Antibody variants against a BlaI/MecI/CopY family regulator

The target is a BlaI/MecI/CopY family transcriptional regulator from Actinomycetes.

Target sequence: MSAESPAREPSVERSSGGAARRRPGMLEDEVLAVLWTAGRAMTPAEVRGRLDDRLAYTTVMSTLARMHRKGLVSRRPVKKGYSYLPTVDEASHTARAMTDLLSRRHDHAGVLARFVSSLSPEDEALLQRMLGGGEDA

Starting antibody Fv, with heavy (HC) and light (LC) chains each numbered sequentially: VH: EVQLVQSGAEVKKPGESLKISCKGSGYSFTYADIGWVRQMPGKGLEWMGLILPFFLVTEYSPSFQGQVTISADKSITTAYLQWSSLKASDTAMYYCARQDWNRGGTLDSWGQGTLVTVSS VL: DIVMTQTPLSSPVTLGQPASISCRSSQSLEDLEGTNYLSWLQQRPGQPPRLLIYEASKRFSGVPDRFSGSGAGTDFTLKISRVEAEDVGVYYCMQSFETPPTFGGGTKVEIK

A model of the two together, with the target as the first chain:
């Protein structure tokens, strides 16, 4: 996972303990969340400022470059580098991640049963309407 | 597969308003910029501005800032170019085009054009 | 605004012979990774423009290989190796390095 790697040292400085290291892919998800809420294209410096100033600039820049190679963001030139936009909306990205998690499991029925059991009453009602083919009719 | 279909030709008088449309299909409308380009009779091409439908954010060429309004309706995959008060000098062909940043911000698919004629 | 200067203004050419169109920008169109934000468009009589070349030298899908682009920085060239009757029209360079994108004044290619 080449996306991984925020600079190894900044996280340790912030609050030592075991919370310093991100799991694979976590930084990419945090960057996407920033981009989805930004309302405009953002440079690596701007993204870094919204995340954690102790992250190395080059870590954020390389993460965005990798995300661009994966097609998760698009970019456009600015005077010193690029600004980035997401290529997918949050709902679409989340749904794909959920589908990917399910597809890797052997026991689809078990996973789905537990997922449905954990829904809020509002989300359960919404899901029932979607699967029933109509909502207020 | 990518198609941009514009509304039909317009004949208008000075002072009238106008809104022309550009409907996109065959690509993800929300995440691709739609640019507008003017071509005055017998002249070259002028970029007017764009809209990014994801945020509904517009950018305008300084020459067109305040002269036109660019907007979009994501639910029907349509972008718009609008004048509140047309002038005879607005007589031109107007194109929409998809501005694709995966190919360096080029205008890679073009609508057929909408001819706007403003005369008394 | 980046000024784009095209030469020649008109290029009459004998059928089957090459044509070459030059485009110069008032500042470099090259980013830090070496990408040049320069494209070439063709507008046949009575038709909308169409993309031929992007990023200075990359041929867009469906464009014949007789069209080629070259150059970097501020100087760019479009070449047509063997001009055909269907190549008549006006050719524009365009920069997309900074807003607003700007076009060259156009070069008319015609058969003499």
């Amino acid at each position: 996972m080449s996306a991984e790697s925020p600079a190894r040292e900044p996280s340790v400085e912030r609050s030592s303990g075991g919370a310093a290291r991100r799991r694979p892919g976590m930084l990419e998800d945090e960057v996407l969340a920033v981009l989805w809420t930004a309302g405009r294209a953002m440079t690596p410096a701007e993204v870094r400022g919204r995340l954690d100033d102790r992250l190395a600039y080059t870590t954020v820049m390389s993460t965005l470059a990798r995300m661009h190679r994966k097609g998760l963001v698009s970019r456009r030139p600015v005077k010193k580098g690029y600004s980035y936009l997401p290529t997918v909306d949050e709902a679409s990205h989340t749904a794909r991640a959920m589908t990917d998690l399910l597809s890797r499991r052997h026991d689809h029925a078990g996973v789905l049963a537990r997922f449905v059991s954990s829904l809020s009453p509002e989300d359960e009602a919404l899901l029932q309407r979607m699967l029933g083919g109509g909502e207020d009719a | 597969e990518v198609q941009l279909v514009q509304s039909g030709a317009e004949v208008k008088k000075p002072g009238e308003s106008l809104k022309i449309s550009c409907k996109g299909s065959g690509y993800s409308f929300t995440y691709a910029d739609i640019g507008w380009v003017r071509q005055m009779p017998g002249k070259g091409l002028e970029w007017m501005g764009l809209i990014l439908p994801f945020f509904l954010v517009t950018e305008y060429s300084p020459s067109f800032q305040g002269q036109v309004t660019i907007s979009a309706d994501k639910s029907i995959t349509t972008a718009y170019l609008q004048w509140s008060s047309l002038k005879a000098s607005d007589t031109a062909m107007y194109y929409c085009a998809r501005q694709d940043w995966n190919r360096g911000g080029t205008l890679d698919s073009w609508g057929q054009g909408t001819l706007v004629t403003v005369s008394s | 605004d980046i000024v784009m200067t095209q030469t020649p203004l008109s290029s009459p050419v004998t059928l089957g012979q090459p044509a070459s169109i030059s485009c110069r920008s008032s500042q470099s169109l090259e980013d830090l990774e070496g990408t040049n934000y320069l494209s070439w468009l063709q507008q046949r009589p009575g038709q909308p423009p169409r993309l031929l070349i992007y990023e200075a030298s990359k041929r867009f899908s469906g464009v014949p290989d007789r069209f080629s682009g070259s150059g970097a920085g501020t100087d760019f060239t479009l070449k047509i190796s063997r001009v055909e009757a269907e190549d008549v029209g006006v050719y524009y360079c365009m920069q997309s390095f900074e807003t607003p994108p700007t076009f060259g004044g156009g070069t008319k290619v015609e058969i003499k």

All structures and binding outcomes described here are computed, not measured.

Trial 1. LC Asp31, in CDR-L1, hydrogen-bonds to target Tyr82 and rests against it. What does LC Asp31Val do?

Result: Predicted binding is weaker, and the starting design remains the parent, the best design so far on which each edit is made. The variant cannot be placed reliably on the target. Valine's side chain cannot hydrogen-bond, so losing the polar link to Tyr82 is a likely cause.

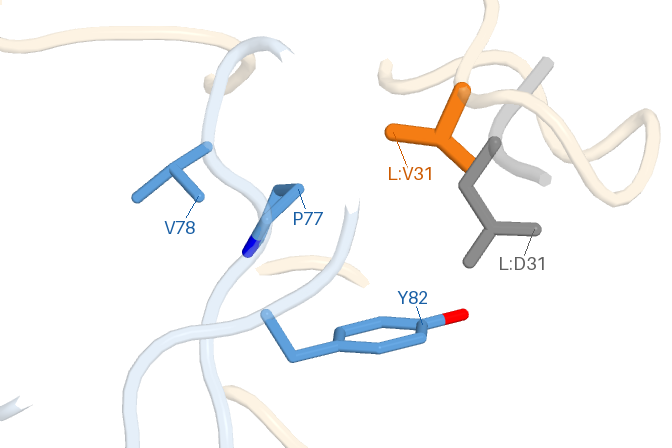
LC Asp31Val near target Pro77, Val78 and Tyr82, with the old side chain gray, the new one orange and target residues blue. Dashes in these pictures mark polar contacts in a single prediction; some don't hold up in repeat predictions, and the text doesn't count them.

Trial 2. In the same loop, LC Glu33 forms a salt bridge with target Arg75 and touches Tyr82. How does LC Glu33Phe fare?

Result: It scores below the parent and is dropped. No dependable bound structure emerges, but an uncharged ring cannot keep the salt bridge, which probably matters more than any packing it could add.

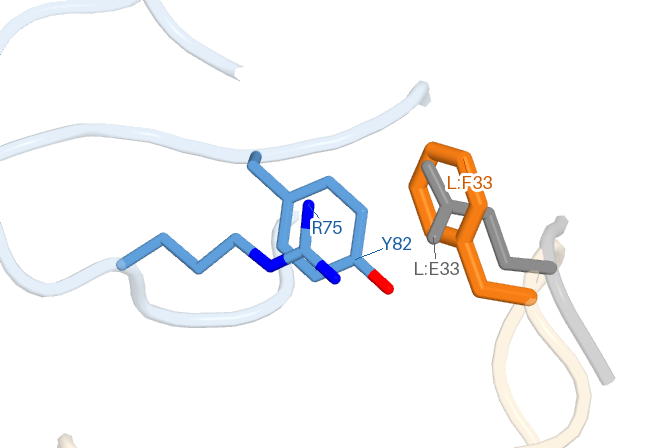
LC Glu33Phe beside target Arg75 and Tyr82.

Trial 3. HC Trp101, in CDR-H3, lies against Arg76 on a target strand. What happens with HC Trp101Tyr?

Result: The edit is predicted to be deleterious, so tryptophan stays. The new contacts are uncertain. Arginine often stacks on aromatic faces, and tyrosine's smaller ring may cover it less well than the broad indole does.

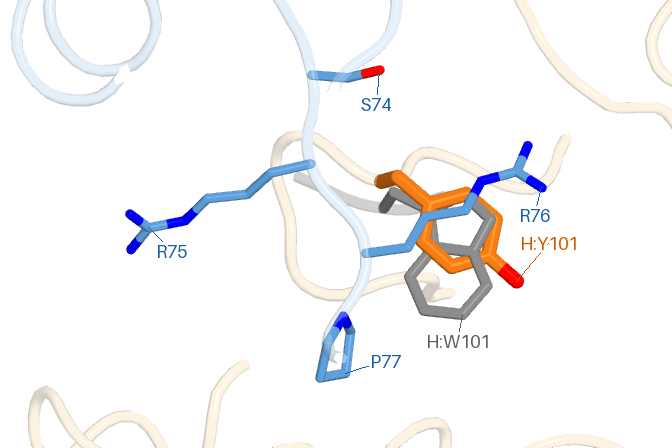
HC Trp101Tyr with target Ser74, Arg75, Arg76 and Pro77.

Trial 4. LC Glu33Asp shortens the side chain that pairs with target Arg75 and touches Tyr82, while keeping its charge. How does it compare with the parent?

Result: Predicted binding is weaker, and the edit is set aside. The modelled placement is unreliable, but charge alone appears insufficient. Glutamate's extra methylene may be needed to reach Arg75 and lie along Tyr82.

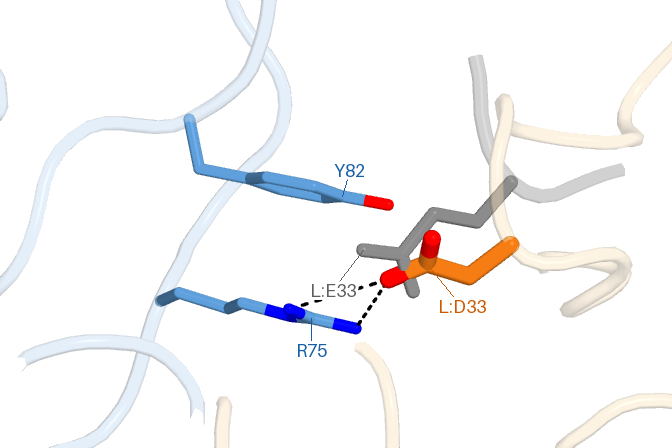
LC Glu33Asp next to target Arg75 and Tyr82.

Trial 5. What if LC Glu33Trp replaces that same glutamate, the partner of target Arg75 and Tyr82, with a large aromatic residue?

Result: This variant scores below the parent and is not kept. Its contacts cannot be assigned with confidence. Together with phenylalanine and aspartate, it suggests that the position needs both negative charge and reach.

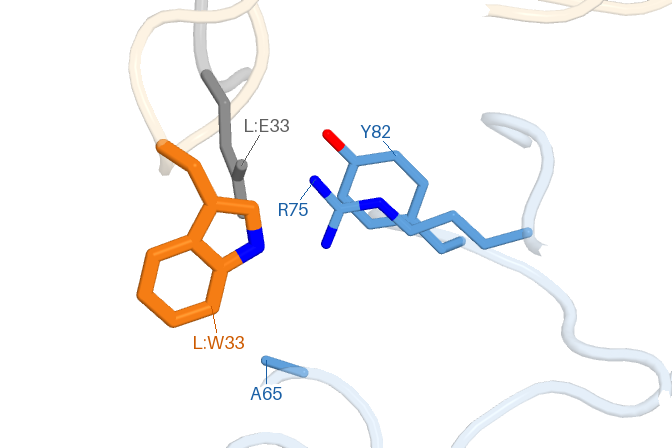
LC Glu33Trp with target Ala65, Arg75 and Tyr82.

Trial 6. HC Trp101Arg exchanges the indole resting on target Arg76 for a flexible, positive side chain. What is the effect?

Result: The change is predicted to be deleterious and is discarded. There is no trustworthy bound arrangement to inspect. Like tyrosine, arginine gives up the broad indole surface, and it may also repel Arg76.

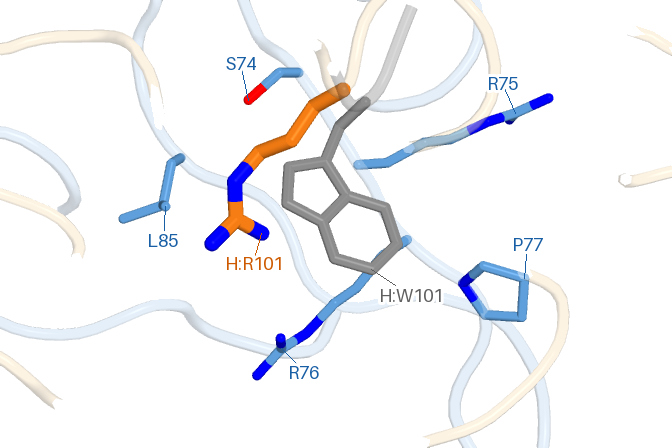
HC Trp101Arg among target Ser74, Arg75, Arg76, Pro77 and Leu85.

Trial 7. LC Tyr37, in CDR-L1, sits against target Pro77. What follows when LC Tyr37Phe removes its hydroxyl?

Result: Predicted binding is weaker, so the parent stands. The variant's position on the target is uncertain, and the parent's contact does not explain the outcome, since phenylalanine keeps a ring that could meet the proline.

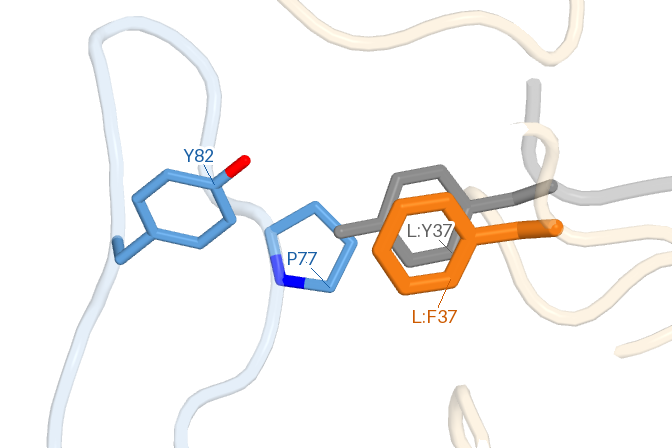
LC Tyr37Phe near target Pro77 and Tyr82.

Trial 8. LC Phe97, in CDR-L3, also contacts target Pro77. How does the larger ring of LC Phe97Trp perform?

Result: The edit is predicted to be neutral and is not carried forward. Tryptophan meets Pro77 too, suggesting that either aromatic face serves and the extra area adds little.

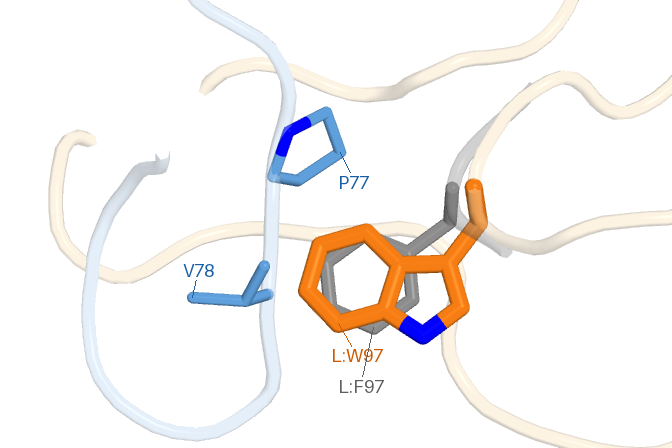
LC Phe97Trp beside target Pro77 and Val78.

Trial 9. HC Val57, in CDR-H2, only grazes Gly39 in a target loop. What does HC Val57Leu change?

Result: The variant scores above the parent and takes its place. HC Leu57 lies against target Arg40, and nearby HC Phe55 gains contact with target Trp36. Leucine's added length probably lets it reach the nonpolar stretch of the arginine side chain.

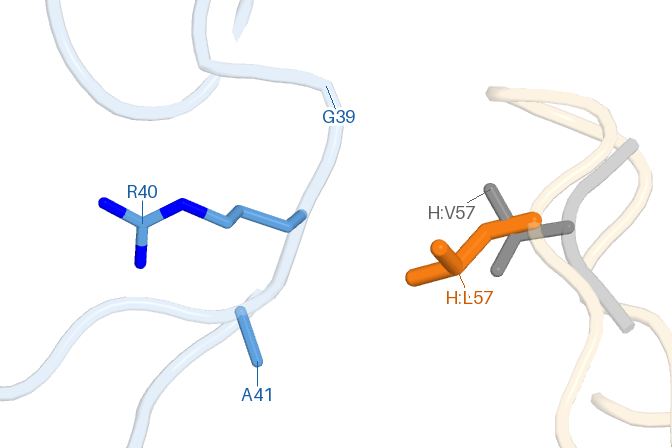
HC Val57Leu with target Gly39, Arg40 and Ala41.

Trial 10. In the new parent, HC Phe54 of CDR-H2 leans on Trp36 in a target helix. What comes of HC Phe54Val?

Result: Predicted binding is stronger, and the edit joins HC Val57Leu in the parent. Valine still touches Trp36. HC Tyr31 trades its contact with target Pro86 for one with Trp36, while HC Phe55 picks up Pro86. A compact side chain may leave its neighbours more room to settle against the target.

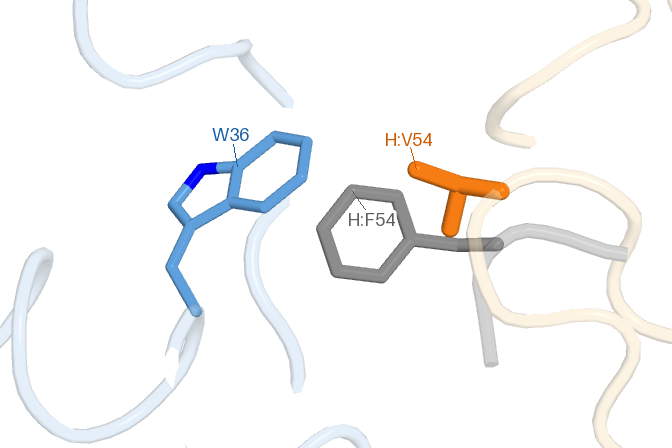
HC Phe54Val beside target Trp36.

Trial 11. HC Leu52, also in CDR-H2, makes a nonpolar contact with Leu85 on a target strand. How does HC Leu52His fare?

Result: The edit is predicted to be beneficial and is carried forward. Histidine keeps the Leu85 contact and hydrogen-bonds to the backbone of target Pro86, which leucine's side chain cannot do. The antibody also shifts. HC Thr30 gains a hydrogen bond to the backbone of target Thr87, and HC Val54 now meets Pro86 and Thr87. Meanwhile, HC Tyr31 leaves target Trp36 and Val88, and HC Asp33 loses its salt bridge with target Arg76. The histidine's hydrogen bond plausibly helps, though its share cannot be separated from the rearrangement.

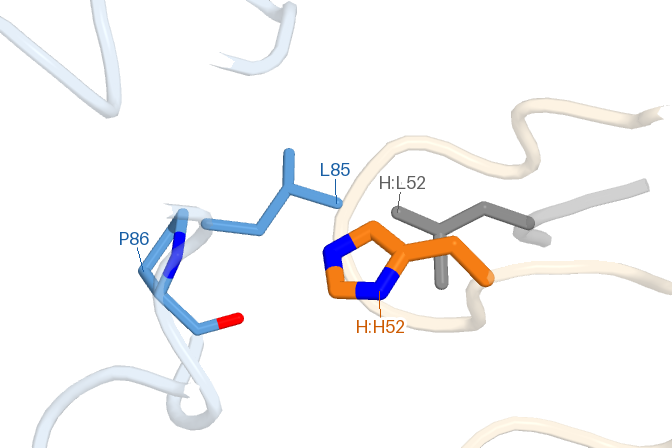
HC Leu52His with target Leu85 and Pro86.

Trial 12. HC Val54 now nestles against target Pro86, Thr87, Val88 and Asp89. What happens with HC Val54Tyr?

Result: The variant scores far below the parent, so valine stays. Tyrosine touches target Trp36, Pro86 and Asp89, but not Thr87 or Val88. HC Phe55 loses target Arg40, and framework residue HC Lys74 loses its salt bridge with Asp89. A bulky ring probably disturbs the surrounding fit, consistent with the earlier preference for valine over phenylalanine.

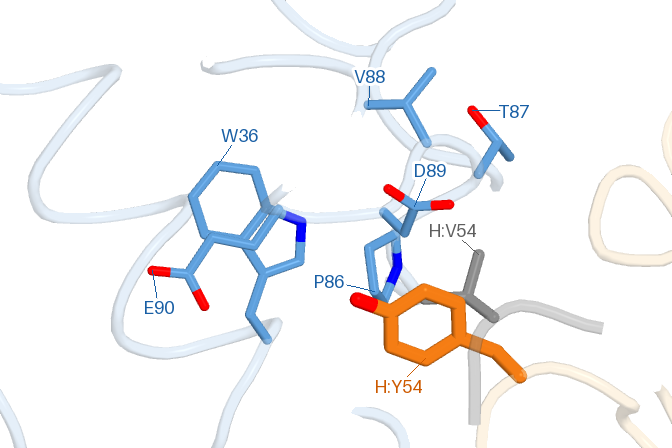
HC Val54Tyr among target Trp36, Pro86, Thr87, Val88, Asp89 and Glu90.

Trial 13. HC Tyr31, in CDR-H1, only brushes target Thr87 in this parent. What does removing its ring with HC Tyr31Ala do?

Result: Predicted binding is about the same, and the parent is retained. Alanine makes similarly faint contact with Thr87. Although this tyrosine lies along the target in the starting design, its ring appears to contribute little after the shift.

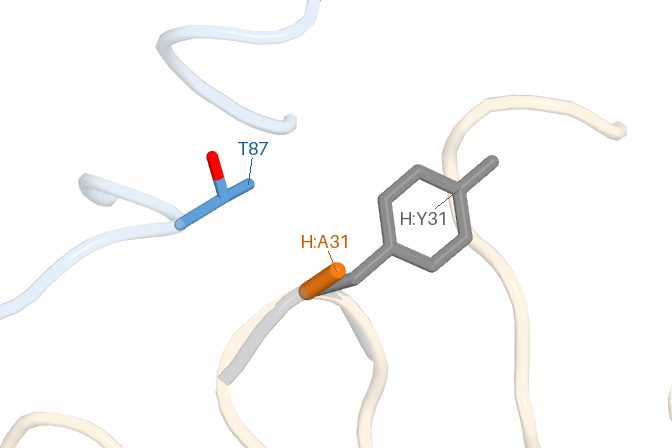
HC Tyr31Ala near target Thr87.

Trial 14. HC Glu59, in CDR-H2, forms a salt bridge with target Arg76. What is the effect of HC Glu59Trp?

Result: Predicted binding is much weaker, and the edit is rejected. No reliable complex is obtained. Tryptophan removes a countercharge for Arg76 and adds considerable bulk, either of which could account for the drop.

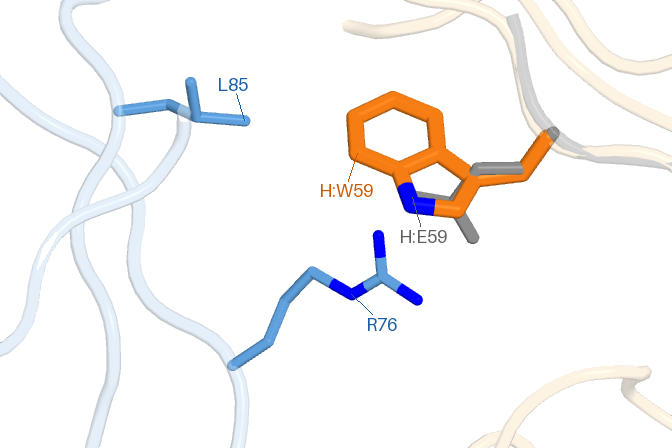
HC Glu59Trp laid onto the parent's pose, with target Arg76 and Leu85.

Which design is best overall? It carries HC Leu52His, HC Phe54Val and HC Val57Leu, all in CDR-H2. Its predicted binding is far stronger than the starting design's, and its interface is modelled with moderate confidence.

Final sequence: VH: EVQLVQSGAEVKKPGESLKISCKGSGYSFTYADIGWVRQMPGKGLEWMGLIHPVFLLTEYSPSFQGQVTISADKSITTAYLQWSSLKASDTAMYYCARQDWNRGGTLDSWGQGTLVTVSS VL: DIVMTQTPLSSPVTLGQPASISCRSSQSLEDLEGTNYLSWLQQRPGQPPRLLIYEASKRFSGVPDRFSGSGAGTDFTLKISRVEAEDVGVYYCMQSFETPPTFGGGTKVEIK

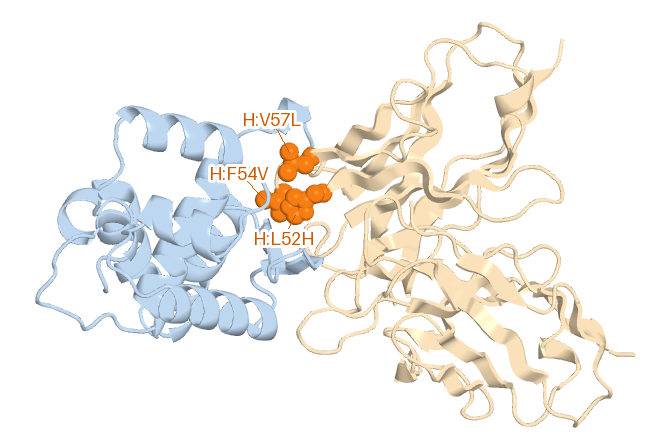
The whole final complex, with the target pale blue, the antibody pale orange and side chains that differ from the start as orange spheres.

What does this target want from a binder? The predictions favor a closely fitted CDR-H2 across target Trp36, the loop at Gly39 and Arg40, and the stretch from Leu85 to Asp89. That means histidine at HC 52 to combine packing with a backbone hydrogen bond, compact valine at HC 54, and leucine's reach at HC 57. HC Phe55 spans much of this surface, though no trial tests it.

Around target Arg75, Arg76 and Tyr82, the predictions favor acidic partners: glutamate at LC 33 and HC 59 for salt bridges, and aspartate at LC 31 for a hydrogen bond. They also favor tryptophan at HC 101 against Arg76, with tyrosine at LC 37 and either phenylalanine or tryptophan at LC 97 against target Pro77. Further modelled links, all untested, join HC Thr30, HC Lys74, HC Asn102 and LC Thr99 to target Thr87, Asp89, His68 and Arg76, respectively.

HC 31 tolerates alanine in the final arrangement. The predictions disfavor aromatic bulk at HC 54, hydrophobic replacements for the acidic partners, shortening LC Glu33, removing the hydroxyl of LC Tyr37, and exchanging HC Trp101 for tyrosine or arginine.